# Antibody Fv mutations against a HicA family toxin

The starting design is an antibody Fv with no reliably predicted placement on its target, a type II toxin-antitoxin HicA family toxin from Alphaproteobacteria. All structures and outcomes here express how a prediction model sees the interface, and none is measured.

Target: MSHHNKKVLEAIFAHPLGSNIDFKDVEHALASYGVAVEEKAANKVSLSKDGRSVIVHRPHQHTLPKDEVATIRGFLIDCGITPEKAA

Starting design: VH: QVQLVESGGGLVQPGGSLRLSCAASGLISKYSSKNWVRQAPGKGLEWVSVIGALGTINYADSVKGRFTISRHNSKNTLYLEMNSLRPEDTAVYYCARYYKYGTILMAVWGQGTTVTVSS VL: DIQLTQSPSSLSASVGDRVTITCQASQDISDNLNWYQQKPGKAPKLLIYDASKLQTGVPSRFSASGSGTDFTFTISSLQPEDIATYYCQHEDSSGDVRYTFGGGTKVEIK

Predicted starting complex, target first:
Amino acid sequence: MSHHNKKVLEAIFAHPLGSNIDFKDVEHALASYGVAVEEKAANKVSLSKDGRSVIVHRPHQHTLPKDEVATIRGFLIDCGITPEKAA
Amino acid sequence: QVQLVESGGGLVQPGGSLRLSCAASGLISKYSSKNWVRQAPGKGLEWVSVIGALGTINYADSVKGRFTISRHNSKNTLYLEMNSLRPEDTAVYYCARYYKYGTILMAVWGQGTTVTVSS
Amino acid sequence: DIQLTQSPSSLSASVGDRVTITCQASQDISDNLNWYQQKPGKAPKLLIYDASKLQTGVPSRFSASGSGTDFTFTISSLQPEDIATYYCQHEDSSGDVRYTFGGGTKVEIK
């Protein structure tokens, strides 16, 4: 378990969002919380857990756009993964 | 049913100091932005200061250098230390916390505490 | 810093009238604009966020639209309980977090 991975999860849930959420960090953190992370195409990444899945796009500049963070946040909530519960 | 309750307001002379507190009760995300917003009598809302969800701090230019925002995480309490107070700081001071639940913005406000700066 | 200009500063309308309030930002803020209602002696209440999304529990007679610099807030059929001052608000997180409120619009019943 990584303190860094917990901070990344916290950043996904923070409001307002910072402009510097690195997608590579997100992939690593989500994997540590049991999310399967799979490259489907050059810039499409599948996130799945417990029979749920979403597709997100890998950003050009490493940082996630607001809408992609919102998609990831909704997926994590549906999977029961939140900073309050992940302690 | 999340509640915010401000306290510490009162009457103070120009140049004086006050410390405001905002206690949170109920279940509220600690990954919220934590704000002070004020409203002078008969006037509009003016943002004063914030501690962001990840701890970054900012102030309105009108209070920078005079006001200090801080928090106590285990008590879930937000503070505003106000120094070198001026008559134009007279206002109702609200604390407010904003956070997202999925795509929905949650905004929680207290009832306010009154600060009067007068000789 | 970003400025928000609300119009009008006050208005009077009859029960059942459509009420429209505008908010103009000094630069492009995308959809990062919220609308609040404040009744006399009470704390502000969030009605609309992200320019157009209605908050849970807010009546459907309230709506808003806009993007960029020009934003509109509408009450489709004014009710007596809608007497309040309405504020637009911008959350700026492009650098250090900062918030801005518009000057407010006082709505009264004729």

HC and LC mark the binder's heavy and light chains. Numbering is sequential along each chain and follows no antibody scheme.

Step 1. HC p.Ala53Phe, in CDR-H2, ranks lower than the starting design. A methyl group becomes a bulky aromatic ring, which may need more room than this position offers. Neither version has a dependable pose to confirm that, and the start remains the working design.

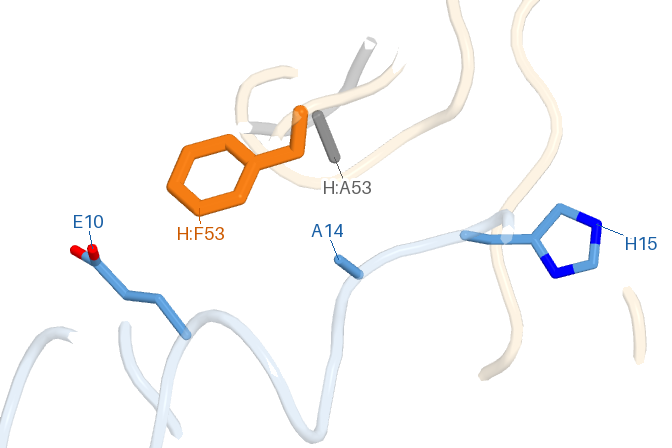
HC p.Ala53Phe, with the old side chain in gray, the new one in orange, and target Glu10, Ala14 and His15 in blue. These views use one predicted model apiece and draw its polar contacts as dashes; the discussion ignores those that don't recur across predictions.

Step 2. With HC p.Leu54Tyr, next along CDR-H2, predicted binding is reduced. Tyrosine is larger and more polar than leucine, but the Fv's placement is uncertain with either residue, so no contact explains the loss. HC Leu54 stays.

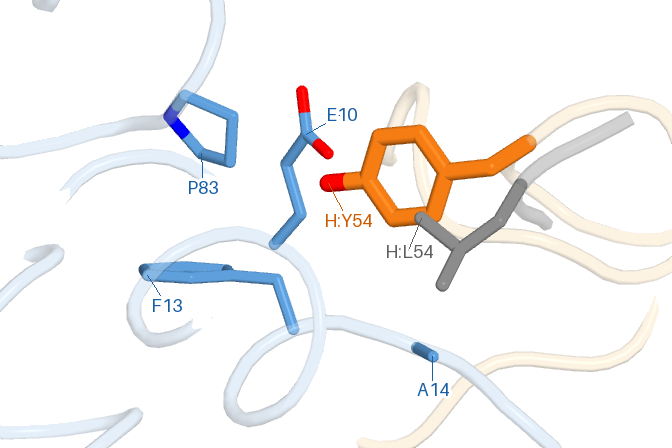
HC p.Leu54Tyr near target Glu10, Phe13, Ala14 and Pro83, with the old binder laid onto the new pose.

Step 3. HC p.Tyr31Trp in CDR-H1 and LC p.Ser93Asn in CDR-L3 together rank lower. Both enlarge a side chain, and the pose is still unresolved. The cost cannot be assigned to either mutation, and both are dropped.

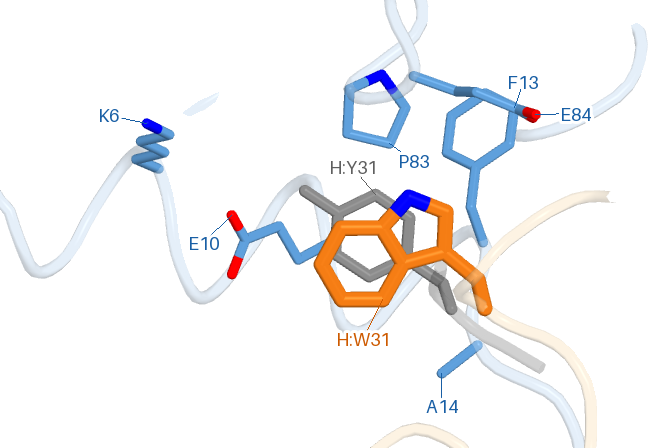
HC p.Tyr31Trp among target Lys6, Glu10, Phe13, Ala14, Pro83 and Glu84.

Step 4. HC p.Leu54Val reduces predicted binding and is set aside. Valine is hydrophobic like leucine, but shorter and branched nearer the backbone. There are no trustworthy contacts to compare, though the result suggests that hydrophobicity alone is not enough here.

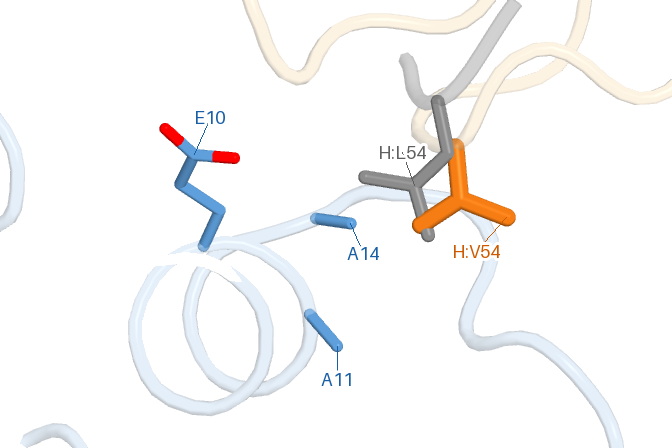
HC p.Leu54Val beside target Glu10, Ala11 and Ala14.

Step 5. HC p.Ser29Ile in CDR-H1 is paired with HC p.Tyr99Val in CDR-H3, and the design ranks lower. One mutation adds hydrophobic bulk while the other removes an aromatic ring. Either could be responsible, and no settled pose distinguishes them. Neither is kept.

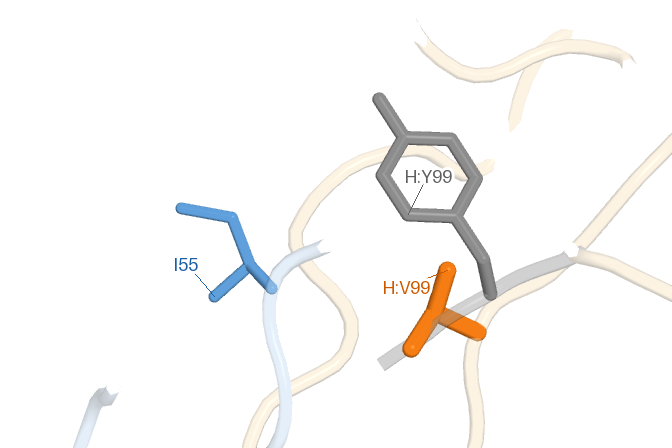
HC p.Tyr99Val and target Ile55, with the old binder laid onto the new pose.

Step 6. HC p.Tyr99Phe leaves predicted binding essentially unchanged. The tyrosine hydroxyl seems to contribute little, although placement remains uncertain with or without it. The working design keeps HC Tyr99.

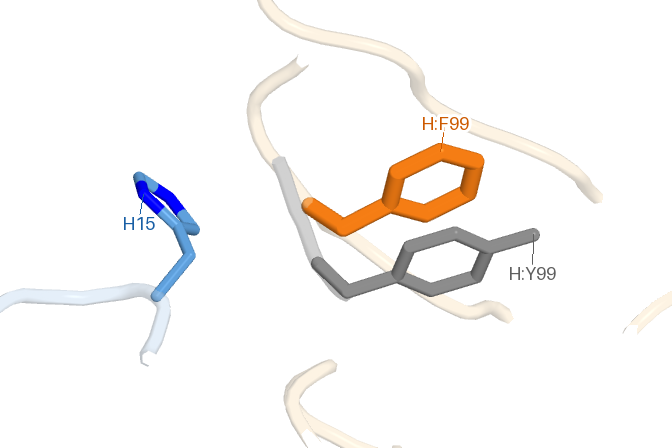
HC p.Tyr99Phe with target His15.

Step 7. HC p.Tyr99His ranks lower and is dropped. Again there are no reliable contacts to read. Since phenylalanine is tolerated, the position may prefer a six-membered, largely hydrophobic ring to the smaller, more polar imidazole.

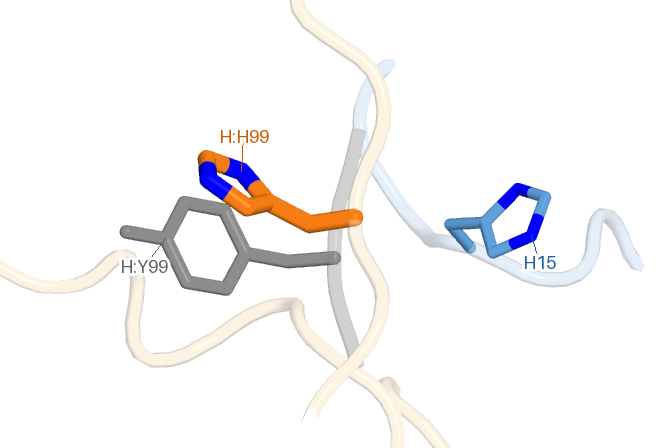
HC p.Tyr99His with target His15.

Step 8. HC p.Leu54Ile also ranks below the working design, with the pose still undefined. Isoleucine matches leucine in size but branches differently. Taken with tyrosine and valine, this suggests that leucine's particular shape matters, and HC Leu54 is retained.

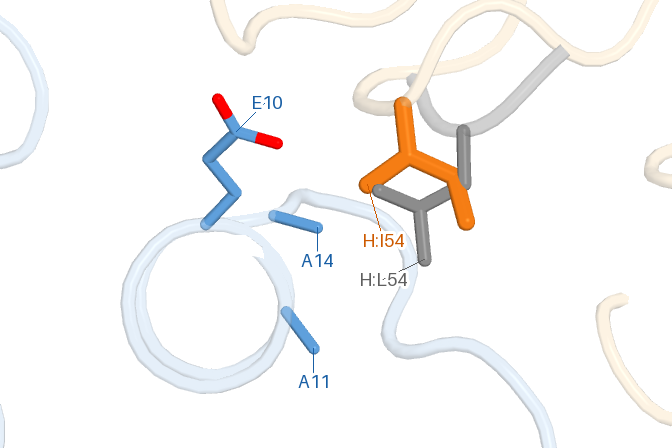
HC p.Leu54Ile beside target Glu10, Ala11 and Ala14.

Step 9. After HC p.Tyr31Phe, the ranking is about the same. This variant does have a well-defined pose: HC Phe31 rests against target Glu10 and Pro83, and its backbone hydrogen bonds to that of target His15. None of these contacts needs a hydroxyl, which may be why its removal is tolerated. The clearer pose brings no gain in rank, so HC Tyr31 stays.

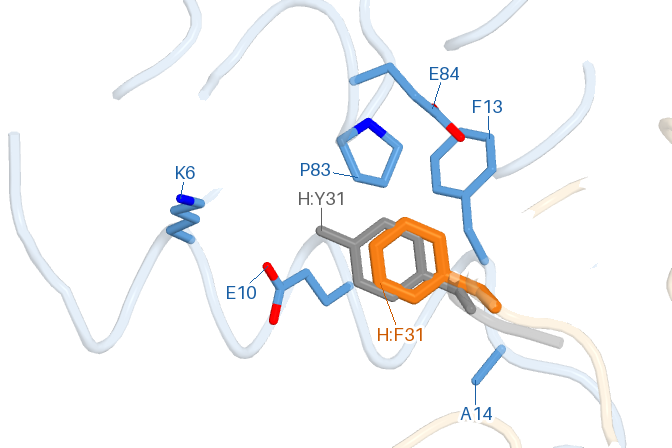
HC p.Tyr31Phe among target Lys6, Glu10, Phe13, Ala14, Pro83 and Glu84.

Step 10. HC p.Tyr98Phe and HC p.Lys100Tyr are made together in CDR-H3, and predicted binding is improved. Unlike the start, this Fv sits in a definite position, with HC Tyr100 against target His15 and HC Phe98 just grazing it. Replacing a flexible, charged lysine with a flat ring plausibly gives the histidine a better packing partner, but the two contributions cannot be separated. Both mutations enter the working design.

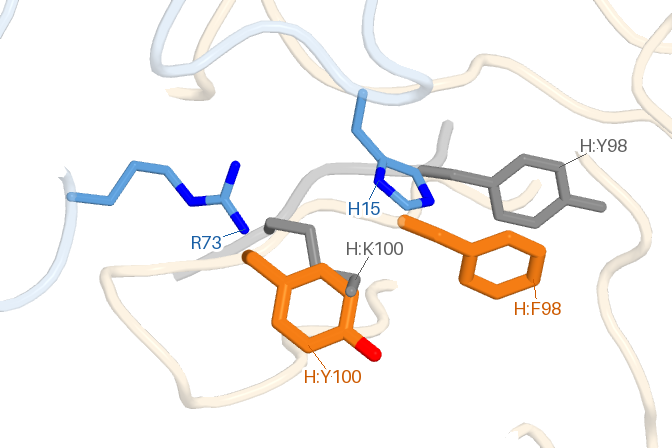
HC p.Lys100Tyr and HC p.Tyr98Phe with target His15 and Arg73.

Step 11. With HC p.Tyr99Arg, the modelled interface deteriorates sharply. HC Tyr99 makes only glancing contact with target His15, yet the arginine variant loses its defined pose altogether. So slight a contact hardly explains this. The ring may instead support the loop's shape, consistent with phenylalanine being tolerated and histidine ranking lower. Tyrosine is kept.

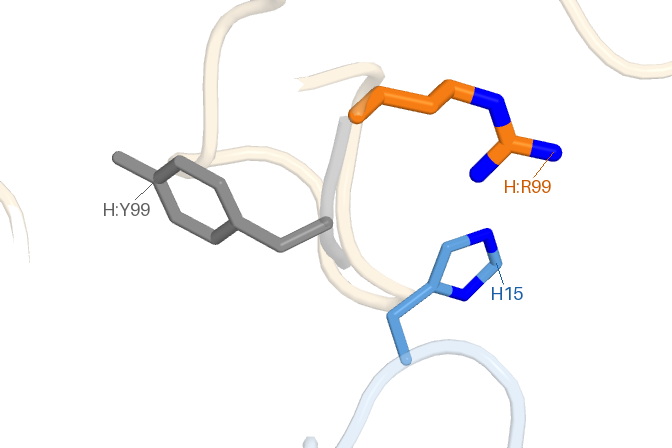
HC p.Tyr99Arg near target His15, overlaid on the earlier design's pose.

Step 12. HC p.Ser33Leu in CDR-H1, combined with HC p.Gly102Ser in CDR-H3, ranks far lower. In the working design, HC Ser33 lies against target His15 and shares a backbone-to-backbone hydrogen bond with it, while the backbone of HC Gly102 bonds to target Arg73. The variant cannot be placed reliably. Larger side chains may obstruct either close backbone approach, and the pair is discarded.

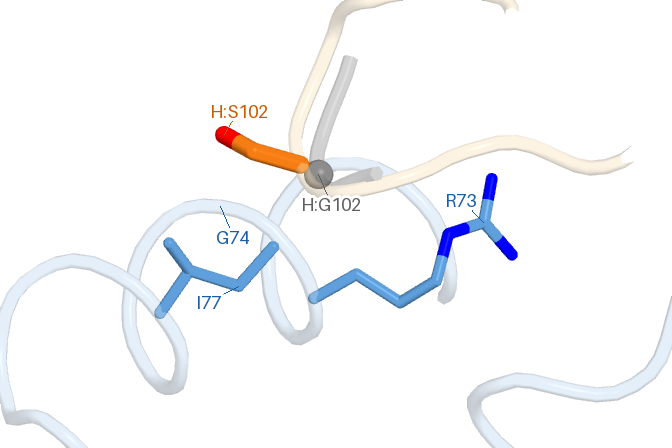
HC p.Gly102Ser near target Arg73, Gly74 and Ile77, overlaid on the earlier design's pose.

Step 13. HC p.Ser33Asn with HC p.Gly102His greatly reduces predicted binding. The pose that holds target His15 and Arg73 again gives way to an uncertain one. Both pairs tried here add bulk, so crowding or the loss of glycine's backbone freedom could explain both results, though neither position is tested alone. Serine and glycine remain.

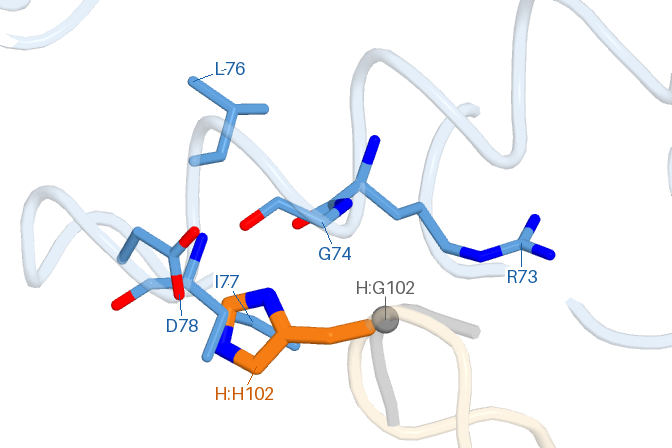
HC p.Gly102His near target Arg73, Gly74, Leu76, Ile77 and Asp78, overlaid on the earlier design's pose.

Step 14. HC p.Ile104Thr, in CDR-H3, ranks far higher. Neither residue touches the target consistently, so direct contact does not explain the gain. Elsewhere, HC Ser33 gains a hydrogen bond to target His15, HC Phe98 packs more fully against that histidine, and HC Leu54 meets target Ala11. HC Tyr101 loses its contact with target Ile77. The smaller, more polar threonine may let the loop settle differently and reseat the Fv. It is carried forward.

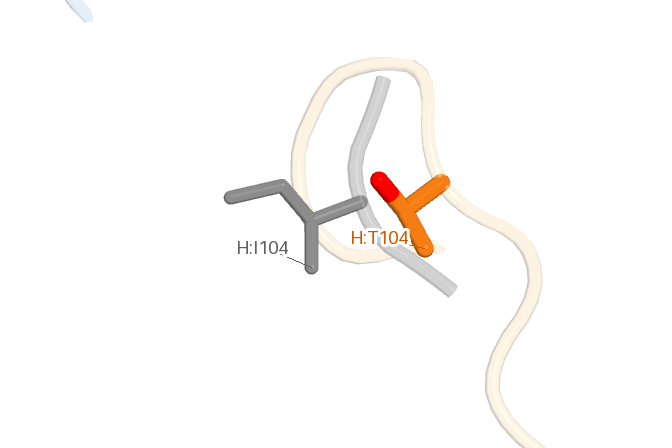
HC p.Ile104Thr, with no target residue close enough to be drawn.

Step 15. With HC p.Thr103Pro, also in CDR-H3, the modelled interface improves. Proline lies against Ala70 in a target helix, as threonine does, while a backbone hydrogen bond from LC Ser94 to target Ser19 is lost. The contacts therefore do not account for the gain. Proline restricts the backbone and may hold the loop in a suitable shape. The mutation is kept.

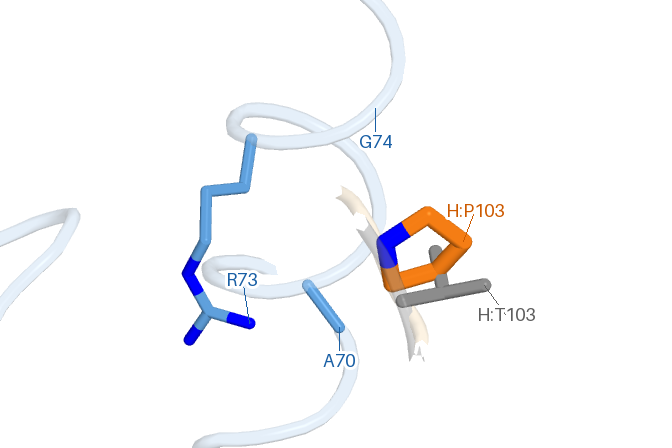
HC p.Thr103Pro with target Ala70, Arg73 and Gly74.

The best design overall carries HC p.Tyr98Phe, p.Lys100Tyr, p.Thr103Pro and p.Ile104Thr. It ranks far higher than the start, and its interface is confidently predicted.

Final design: VH: QVQLVESGGGLVQPGGSLRLSCAASGLISKYSSKNWVRQAPGKGLEWVSVIGALGTINYADSVKGRFTISRHNSKNTLYLEMNSLRPEDTAVYYCARFYYYGPTLMAVWGQGTTVTVSS VL: DIQLTQSPSSLSASVGDRVTITCQASQDISDNLNWYQQKPGKAPKLLIYDASKLQTGVPSRFSASGSGTDFTFTISSLQPEDIATYYCQHEDSSGDVRYTFGGGTKVEIK

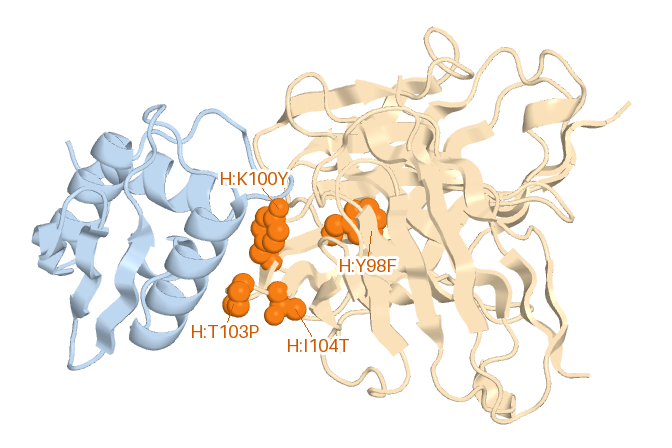
The final complex, with the target pale blue, the binder pale orange, and side chains that differ from the start as orange spheres.

The predictions favor a binder that surrounds His15 in the target's loop. HC Tyr31, Ser33 and Ala53 make backbone hydrogen bonds with it, HC Ser33 and LC Glu91 add further hydrogen bonds, and aromatic HC Phe98 and Tyr100 pack against it. HC Tyr100 also reaches target Ala14, Leu17 and Arg73.

Around this center, the favored side chains are a small alanine at HC 53 against target Ala14, leucine at HC 54 over target Ala11 and Ala14, and tyrosine or phenylalanine at HC 31 against target Glu10 and Pro83. In CDR-H3, the predictions favor tyrosine or phenylalanine at HC 99, then glycine, proline and threonine at HC 102 to 104, probably for the loop shape they allow.

LC Ser93 and Val97 cover target Pro16. LC Asp31 and Asp50 form salt bridges with target Lys66, though both also lie near the like-charged target Asp67, which pairs with LC Lys53. No step tests these charges.

The predictions argue against phenylalanine at HC 53, tyrosine or beta-branched residues at HC 54, histidine or arginine at HC 99, and enlarging HC 33 and 102 together. They favor keeping side chains small where backbones meet, and attending to loop residues even when they scarcely reach the target.